A nanobody against the dynein light chain of Mesocestoides corti

The starting design was a 122-residue nanobody that laid its CDR3 alongside a strand of its target, the dynein light chain of Mesocestoides corti. All structures and binding effects described here were computed, and none is an experimental finding.

Target sequence: MSAMRPGGIKCKRLRHVLSLTQTRKVTMSVQRLKIECKENQVNTAIQAAQEALNKTRSNQERATYVRQIMDDKYGPAWSCITGQDFGSEIPYLPDHFAFFTVDDVSFLVCKSTDNVKVM

Starting nanobody: QVQLVESGGGSVQPGESLRLSCQASGRSISKDDMAWYRQAPGKQRELVARIGSDGRTNYGDSAWGRFTISRDNTRNTVYLQMTSLNVEDTAVYYCNGFRDTSGHRIRIRIYWGRGTQVTVSS

In silico complex, binder last:
Amino acid sequence: MSAMRPGGIKCKRLRHVLSLTQTRKVTMSVQRLKIECKENQVNTAIQAAQEALNKTRSNQERATYVRQIMDDKYGPAWSCITGQDFGSEIPYLPDHFAFFTVDDVSFLVCKSTDNVKVM
Amino acid sequence: QVQLVESGGGSVQPGESLRLSCQASGRSISKDDMAWYRQAPGKQRELVARIGSDGRTNYGDSAWGRFTISRDNTRNTVYLQMTSLNVEDTAVYYCNGFRDTSGHRIRIRIYWGRGTQVTVSS
Repeated sequence: MSAMRPGGIKCKRLRHVLSLTQTRKVTMSVQRLKIECKENQVNTAIQAAQEALNKTRSNQERATYVRQIMDDKYGPAWSCITGQDFGSEIPYLPDHFAFFTVDDVSFLVCKSTDNVKVM
Repeated sequence: QVQLVESGGGSVQPGESLRLSCQASGRSISKDDMAWYRQAPGKQRELVARIGSDGRTNYGDSAWGRFTISRDNTRNTVYLQMTSLNVEDTAVYYCNGFRDTSGHRIRIRIYWGRGTQVTVSS
């Protein structure tokens, strides 16, 4: 038994620390595929995506949910594209891009401008 | 655009092995992140295995310890070696990928194959 030292003893660290309390859904697999974004913002986006998959049924609703949380927490103007099959060509602000999957759903979260017109 | 064709599926008995192949055409996939997903009837499509352009692999819970993903960039092909198959592995297996292109713009294009059926009969 050996969760004491990182890299030393093969410990089922995830299993040992997290498995005694089921703190996340076992069926949701998160893969970080391309990250150019602050870690706290990436973690917020991923958590919002996981919540969106639990709370909503369409990719449009999922995109809106994630975008709204990012805008609320970090200010406008975030964008979110959600789906299993899409292409994209988007300019973005440095350090404001994350591409990840939750299960088979891809989330592309980015911020292209700080300047948003409210009409 | 990349086109993917999966092959190697079929019917097998529990405990047997299969090797799936995903042949890409249209361009080299050597710099792409590639994955195998599967979908059983009535279930959501789930990740089986992923292999990055750098060769790093990740496995879904259902595949861990039994399946191995690999790639052969000279043949433009991704493989899934499946061992110790059981009836719960019955599904359509899909290959997918995307290109991770560095630059001043986000250029993400996700692409999928049509799938190959694997049936494990008890």

Residues are numbered sequentially along each chain, without an antibody scheme. Binder I106, I108 and I110 made backbone hydrogen bonds with target I90, S88 and F86, and their side chains rested on a largely hydrophobic surface. Binder D100 and R45 formed salt bridges with target K34 and D104, respectively, while CDR2 met target Q31 and L33. Each candidate was made from the running best, initially this design.

The first candidate carried R109S in CDR3, where the arginine only grazed target F86 and G87. The variant was predicted to bind more strongly than the starting design and became the running best. Serine made the same marginal contacts, and binder N58 stopped packing against target Q31, so the contacts did not explain the gain.

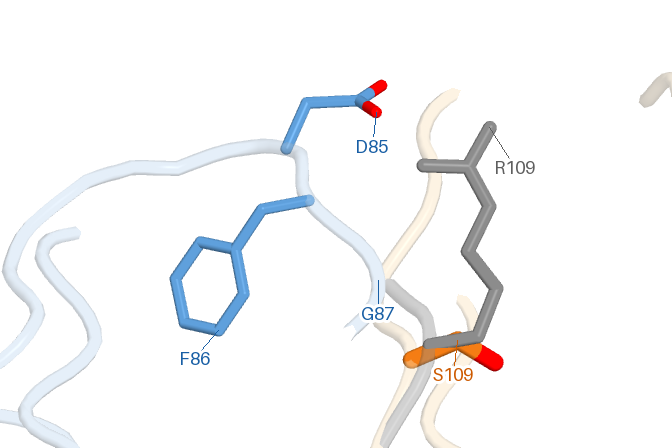
R109S beside target D85, F86 and G87, with the old side chain in gray, the new one in orange and target residues in blue. Each close-up shows one of several predicted models, with close polar atoms joined by dashes; only those that persist from model to model count as bonds in the text.

G103D replaced a CDR3 glycine that lightly brushed target Y92. Predicted binding after this mutation was greatly reduced, and the glycine was kept. The variant could not be placed reliably on the target. The loop may have needed a backbone shape that glycine adopts easily, or it may have had trouble accommodating a charge.

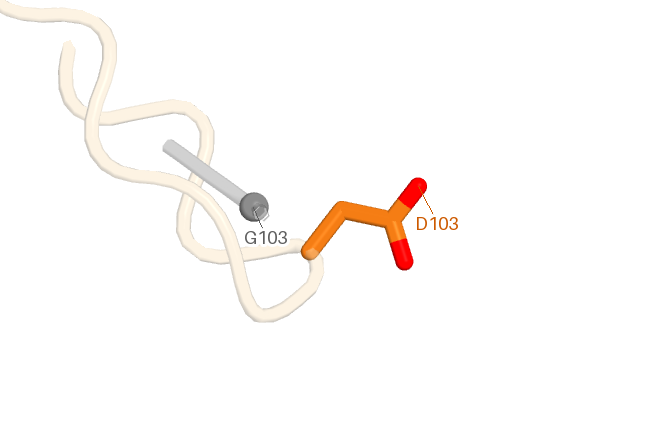
G103D, with the variant laid onto the earlier design's pose.

Y59R changed a CDR2 tyrosine that had no consistent contact with the target. The binder was expected to hold on about as tightly as the running best, which stayed as it was. Arginine found no lasting partner either, as would suit a position outside the interface.

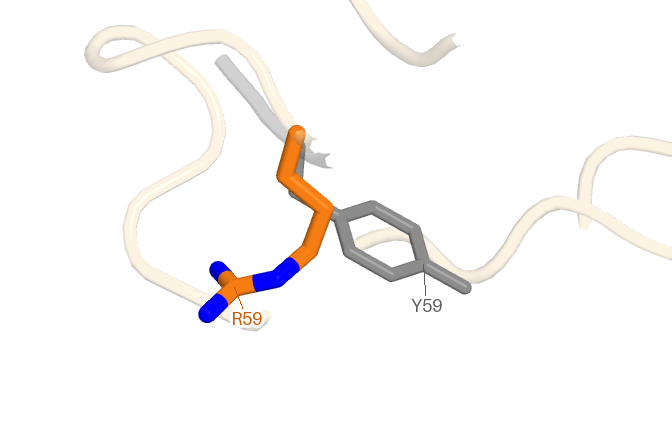
Y59R, with no target residue near enough to be drawn.

The next candidate combined N58H in CDR2 with R105Y in CDR3. The asparagine had hydrogen-bonded to target Q31, and the arginine had lain against target E89, I90 and P91. The variant was predicted to bind more strongly than the running best, and both mutations were carried forward. Histidine kept the hydrogen bond and added packing against target Q31, while tyrosine covered the same residues as arginine. Either ring may have offered a better packing surface, but neither mutation was tried alone.

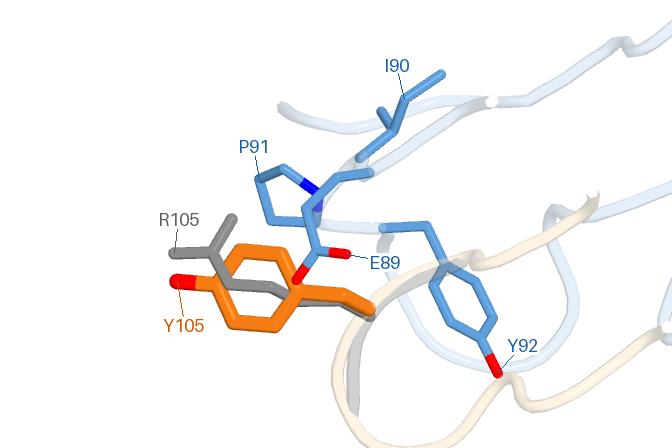
R105Y with target E89, I90, P91 and Y92.

R50Y and G103K were made together. Binder R50, in CDR2, had rested on target L33, and G103 by now had a backbone hydrogen bond to target Y92. Computed binding fell sharply, and the pair was dropped. Tyrosine still met target L33, but lysine lost the hydrogen bond and hardly reached Y92; binder I106 gained a backbone bond with target E89. Given the result of G103D, losing the glycine was a plausible cause, although R50Y could also have contributed.

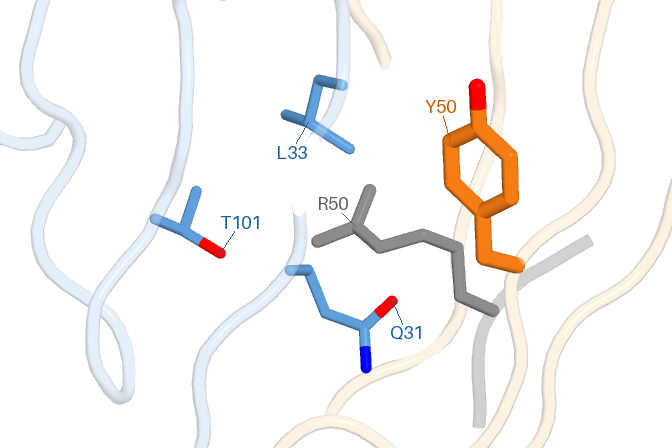
R50Y with target Q31, L33 and T101.

I106G removed a CDR3 side chain that nestled among target I90, Y92, F97, L108 and C110, at a position whose backbone paired with I90. The binder was predicted to hold on far more loosely than the running best, and isoleucine stayed. No dependable bound arrangement emerged. Glycine probably left the hydrophobic patch uncovered and made the paired strand more flexible.

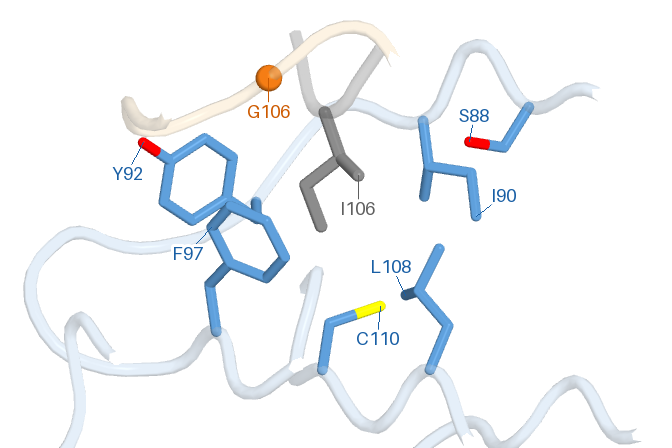
I106G laid onto the earlier design's pose, with target S88, I90, Y92, F97, L108 and C110.

Another candidate joined R50E with R107W. Binder R50 had touched target L33, while R107 in CDR3 lay against target E89 and, in the running best, formed a salt bridge with it. The variant was predicted to bind much less strongly and was set aside. Its position on the target was too uncertain to read contacts from. Tryptophan could not have supplied the salt bridge, and glutamate would be a poor neighbor for a leucine, but the two effects could not be separated.

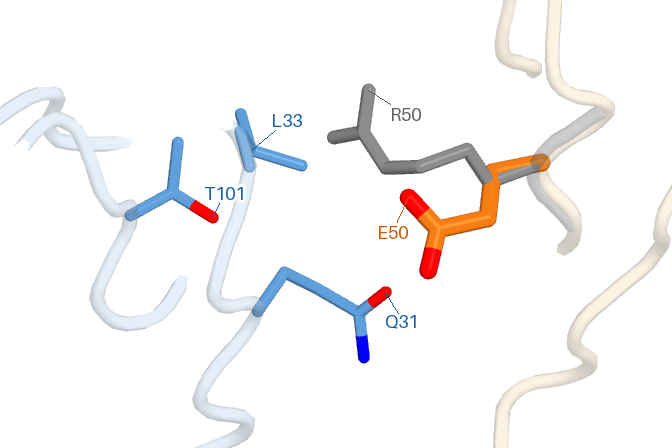
R50E laid onto the earlier design's pose, with target Q31, L33 and T101.

I110V shortened a CDR3 residue that sat on target F86 and F99 and paired with the backbone of F86. Predicted binding improved, and the variant became the running best. Valine preserved those contacts and also met target Q84. In the binder framework, R45 gained a hydrogen bond to target Q84, and W112 gained packing and a backbone hydrogen bond with target D85. The smaller side chain, still branched and well suited to a strand, may have let this end of the interface settle closer.

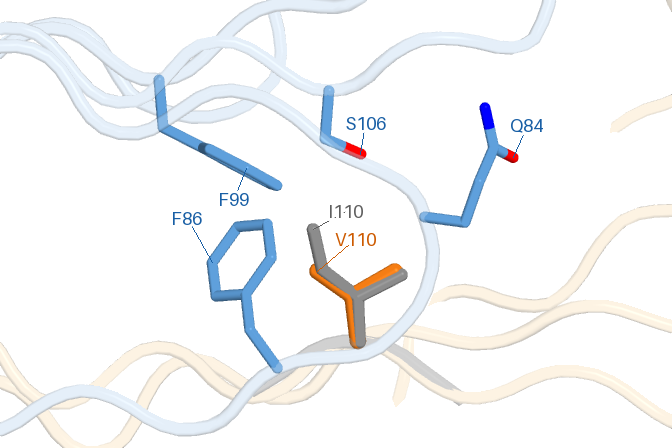
I110V with target Q84, F86, F99 and S106, the old binder laid onto the new pose.

Y59D was paired with R107Y. Binder Y59 had no regular target partner, whereas R107 had its packing and salt bridge with target E89. The modelled hold on the target was much looser than that of the running best, and neither mutation was kept. Aspartate made no stable contact, and the new tyrosine touched E89 without the salt bridge. The binder also shifted, losing the links from R45 to target Q84 and from W112 to target D85. Both candidates that replaced R107 had fared badly, suggesting that its charge mattered, though each carried a second mutation.

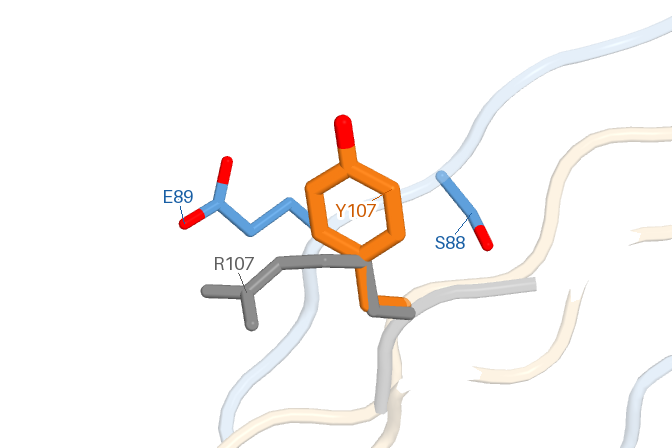
R107Y with target S88 and E89.

I108N altered the middle of the paired CDR3 strand, where isoleucine lay on target F97, F99 and L108 and made backbone hydrogen bonds with target S88. The variant was predicted to bind far less strongly than the running best and was discarded. It yielded no trustworthy model of the complex. Asparagine is close to isoleucine in size, but its amide would probably have given up water without finding good partners among these nonpolar side chains.

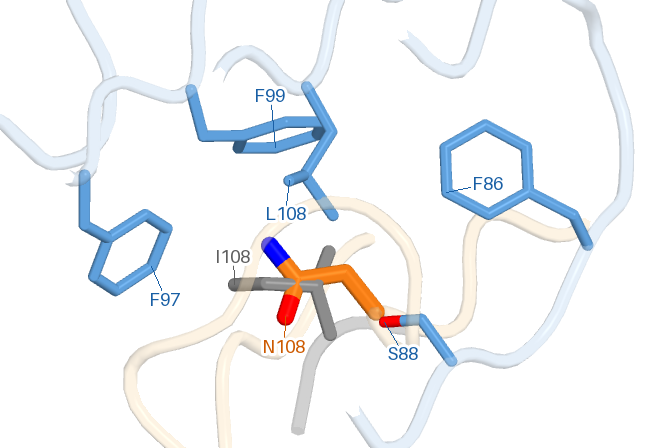
I108N laid onto the earlier design's pose, with target F86, S88, F97, F99 and L108.

Y105F came with the reversion V110I. The tyrosine had covered target E89, I90 and P91, and the valine had touched target Q84, F86 and F99. Computed binding was reduced, leaving the running best in place. Phenylalanine kept the tyrosine's contacts, but binder residues 110 and W112 no longer packed against target Q84. The hydrogen bonds from binder R45 to Q84 and from W112 to target D85 also went. This largely mirrored I110V, making the reversion the likelier cause and leaving the role of the tyrosine hydroxyl open.

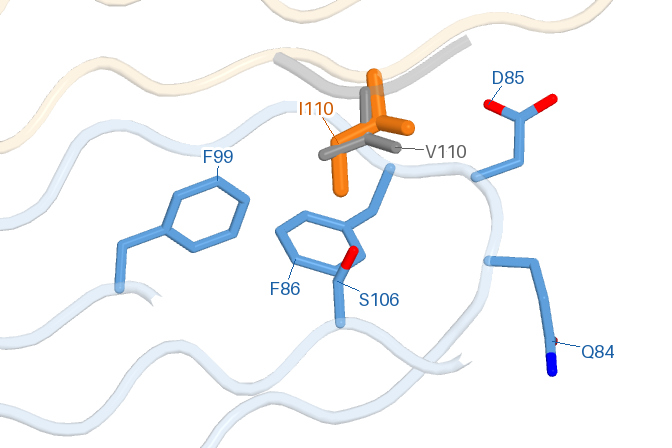
V110I with target Q84, D85, F86, F99 and S106.

D100E lengthened the CDR3 aspartate that lay against target K34 and formed a salt bridge with it. The binder was expected to hold on more loosely than the running best, so aspartate remained. Glutamate still touched K34 but made no salt bridge, and binder R45 lost its bond to target Q84. The extra methylene apparently put the same charge in a less useful place.

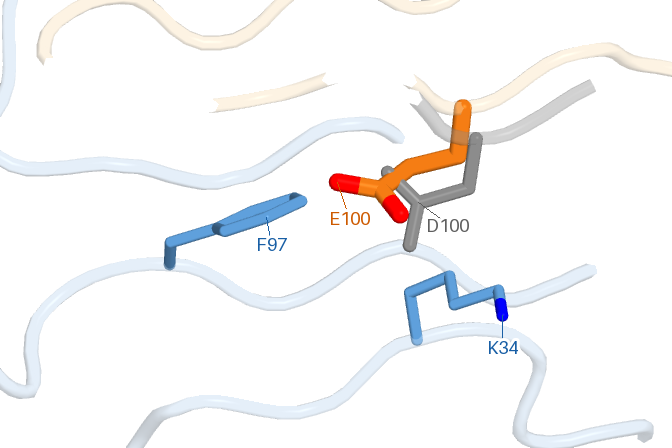
D100E with target K34 and F97.

I106A put a methyl side chain where isoleucine had contacted target I90, Y92, F97, L108 and C110. The variant was predicted to bind much more weakly than the running best and was not kept. Alanine retained the backbone pairing and most of those neighbors, and added a backbone hydrogen bond to target S88, but it no longer reached C110. Binder R45 lost its bond to target Q84, and W112 its contacts with target D85. As with glycine, the likely problem was too little hydrophobic bulk.

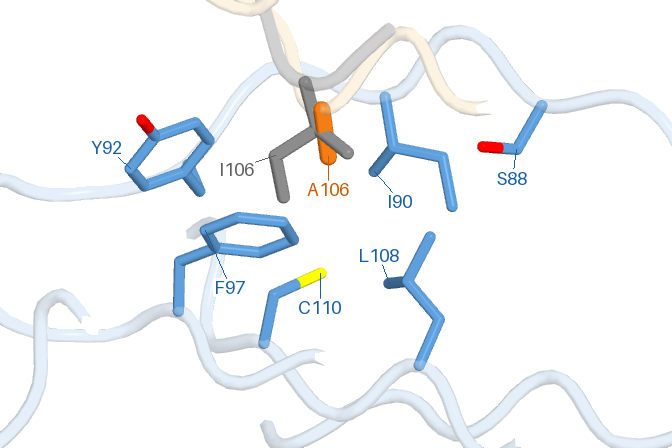
I106A with target S88, I90, Y92, F97, L108 and C110.

I108M exchanged the isoleucine on target F97, F99 and L108 for an unbranched hydrophobic residue. Predicted binding dropped steeply, and the running best stood. Methionine kept the backbone bonds to target S88 and touched both phenylalanines, but it traded target L108 for K34. The links from binder R45 to target Q84 and from W112 to target D85 were lost. Together with I108N, this suggested that the site needed isoleucine's shape as well as its nonpolar character.

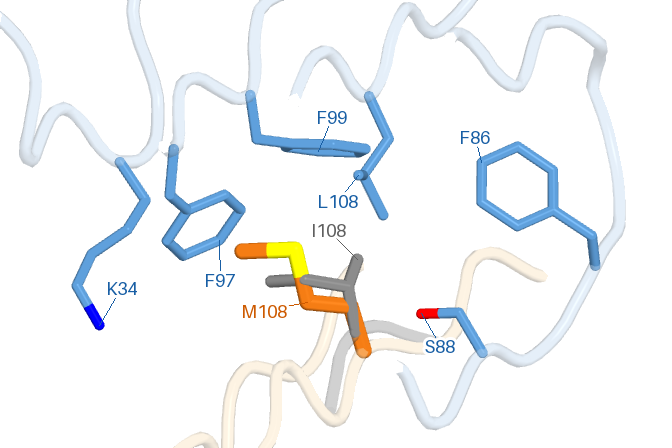
I108M with target K34, F86, S88, F97, F99 and L108.

Y105D replaced the ring lying over target E89, I90 and P91. The predicted hold was looser than that of the running best, and tyrosine was retained. Aspartate still met I90 and P91 but brought its negative charge close to E89, and binder R45 lost its bond to target Q84. Repulsion was a reasonable explanation, since arginine, tyrosine and phenylalanine had all packed against that glutamate.

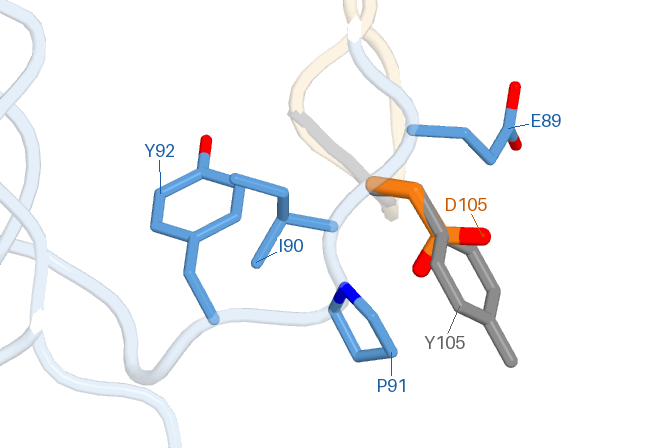
Y105D with target E89, I90, P91 and Y92.

D100G removed the side chain that packed and paired with target K34. The variant was computed to bind less strongly than the running best and was dropped. Glycine scarcely reached K34, and the hydrogen bonds from binder R45 to target Q84 and from W112 to target D85 disappeared. Glycine and glutamate had both lost the salt bridge, which pointed to it as the aspartate's main contribution.

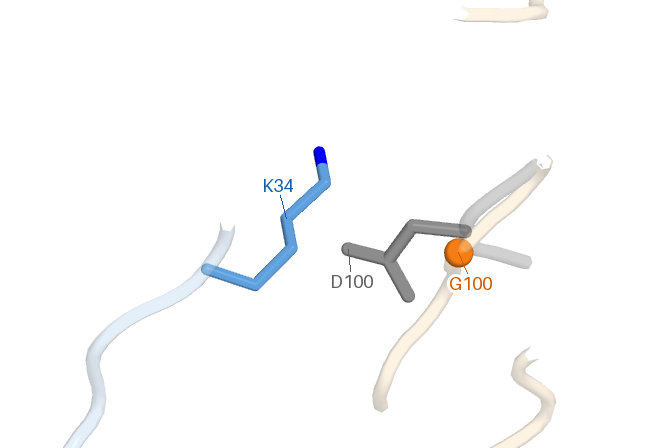
D100G with target K34.

I108Y introduced an aromatic ring where isoleucine met target F97, F99 and L108 and paired with the backbone of target S88. The binder was predicted to hold on far more loosely than the running best, and the mutation was rejected. No reliable placement was found. Tyrosine was probably too bulky for a site where neither asparagine nor methionine had been able to stand in for isoleucine.

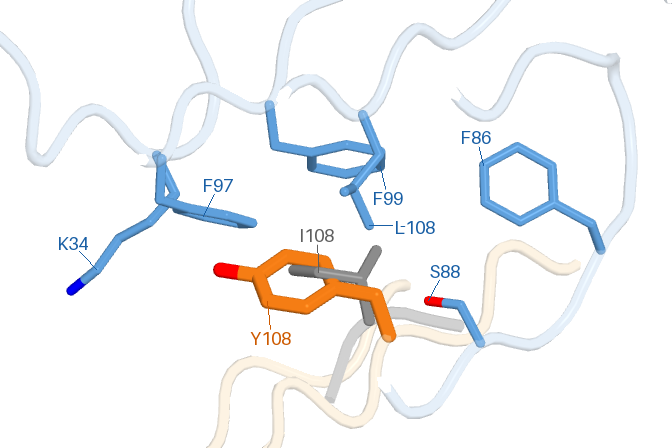
I108Y laid onto the earlier design's pose, with target K34, F86, S88, F97, F99 and L108.

The best design overall carried N58H, R105Y, R109S and I110V. It was predicted to bind far more strongly than the starting design, and its interface was modelled with confidence.

Final nanobody: QVQLVESGGGSVQPGESLRLSCQASGRSISKDDMAWYRQAPGKQRELVARIGSDGRTHYGDSAWGRFTISRDNTRNTVYLQMTSLNVEDTAVYYCNGFRDTSGHYIRISVYWGRGTQVTVSS

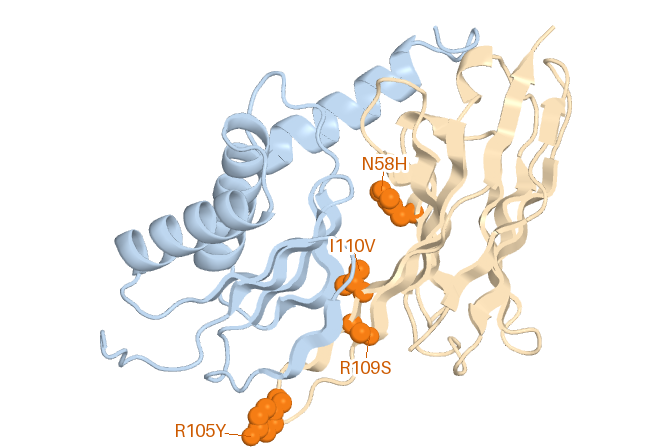
The whole final complex, with the target in pale blue, the binder in pale orange and the side chains that differ from the start as orange spheres.

Against this target, the predictions favored a CDR3 strand paired with the backbone of target F86, S88 and I90, with branched hydrophobic side chains at alternating positions. Isoleucine suited binder position 106, where it reached target C110, and position 108, where it fitted against target F97, F99 and L108. The smaller valine was preferred at 110, where it came with added framework contacts to target Q84 and D85.

Around that core, the predictions favored aspartate at binder position 100 for target K34, and serine over arginine at 109. Histidine at 58 against target Q31 and tyrosine at 105 over target E89 to P91 were favored as a pair. Glycine was best kept at binder position 103, and so probably were the arginines at 50 and 107, although these were changed only in double mutants. The changes to avoid, by these predictions, were shrinking binder residue 106, putting a polar, unbranched or aromatic side chain at 108, placing an acid at 105 beside target E89, and moving or removing the charge that paired with target K34.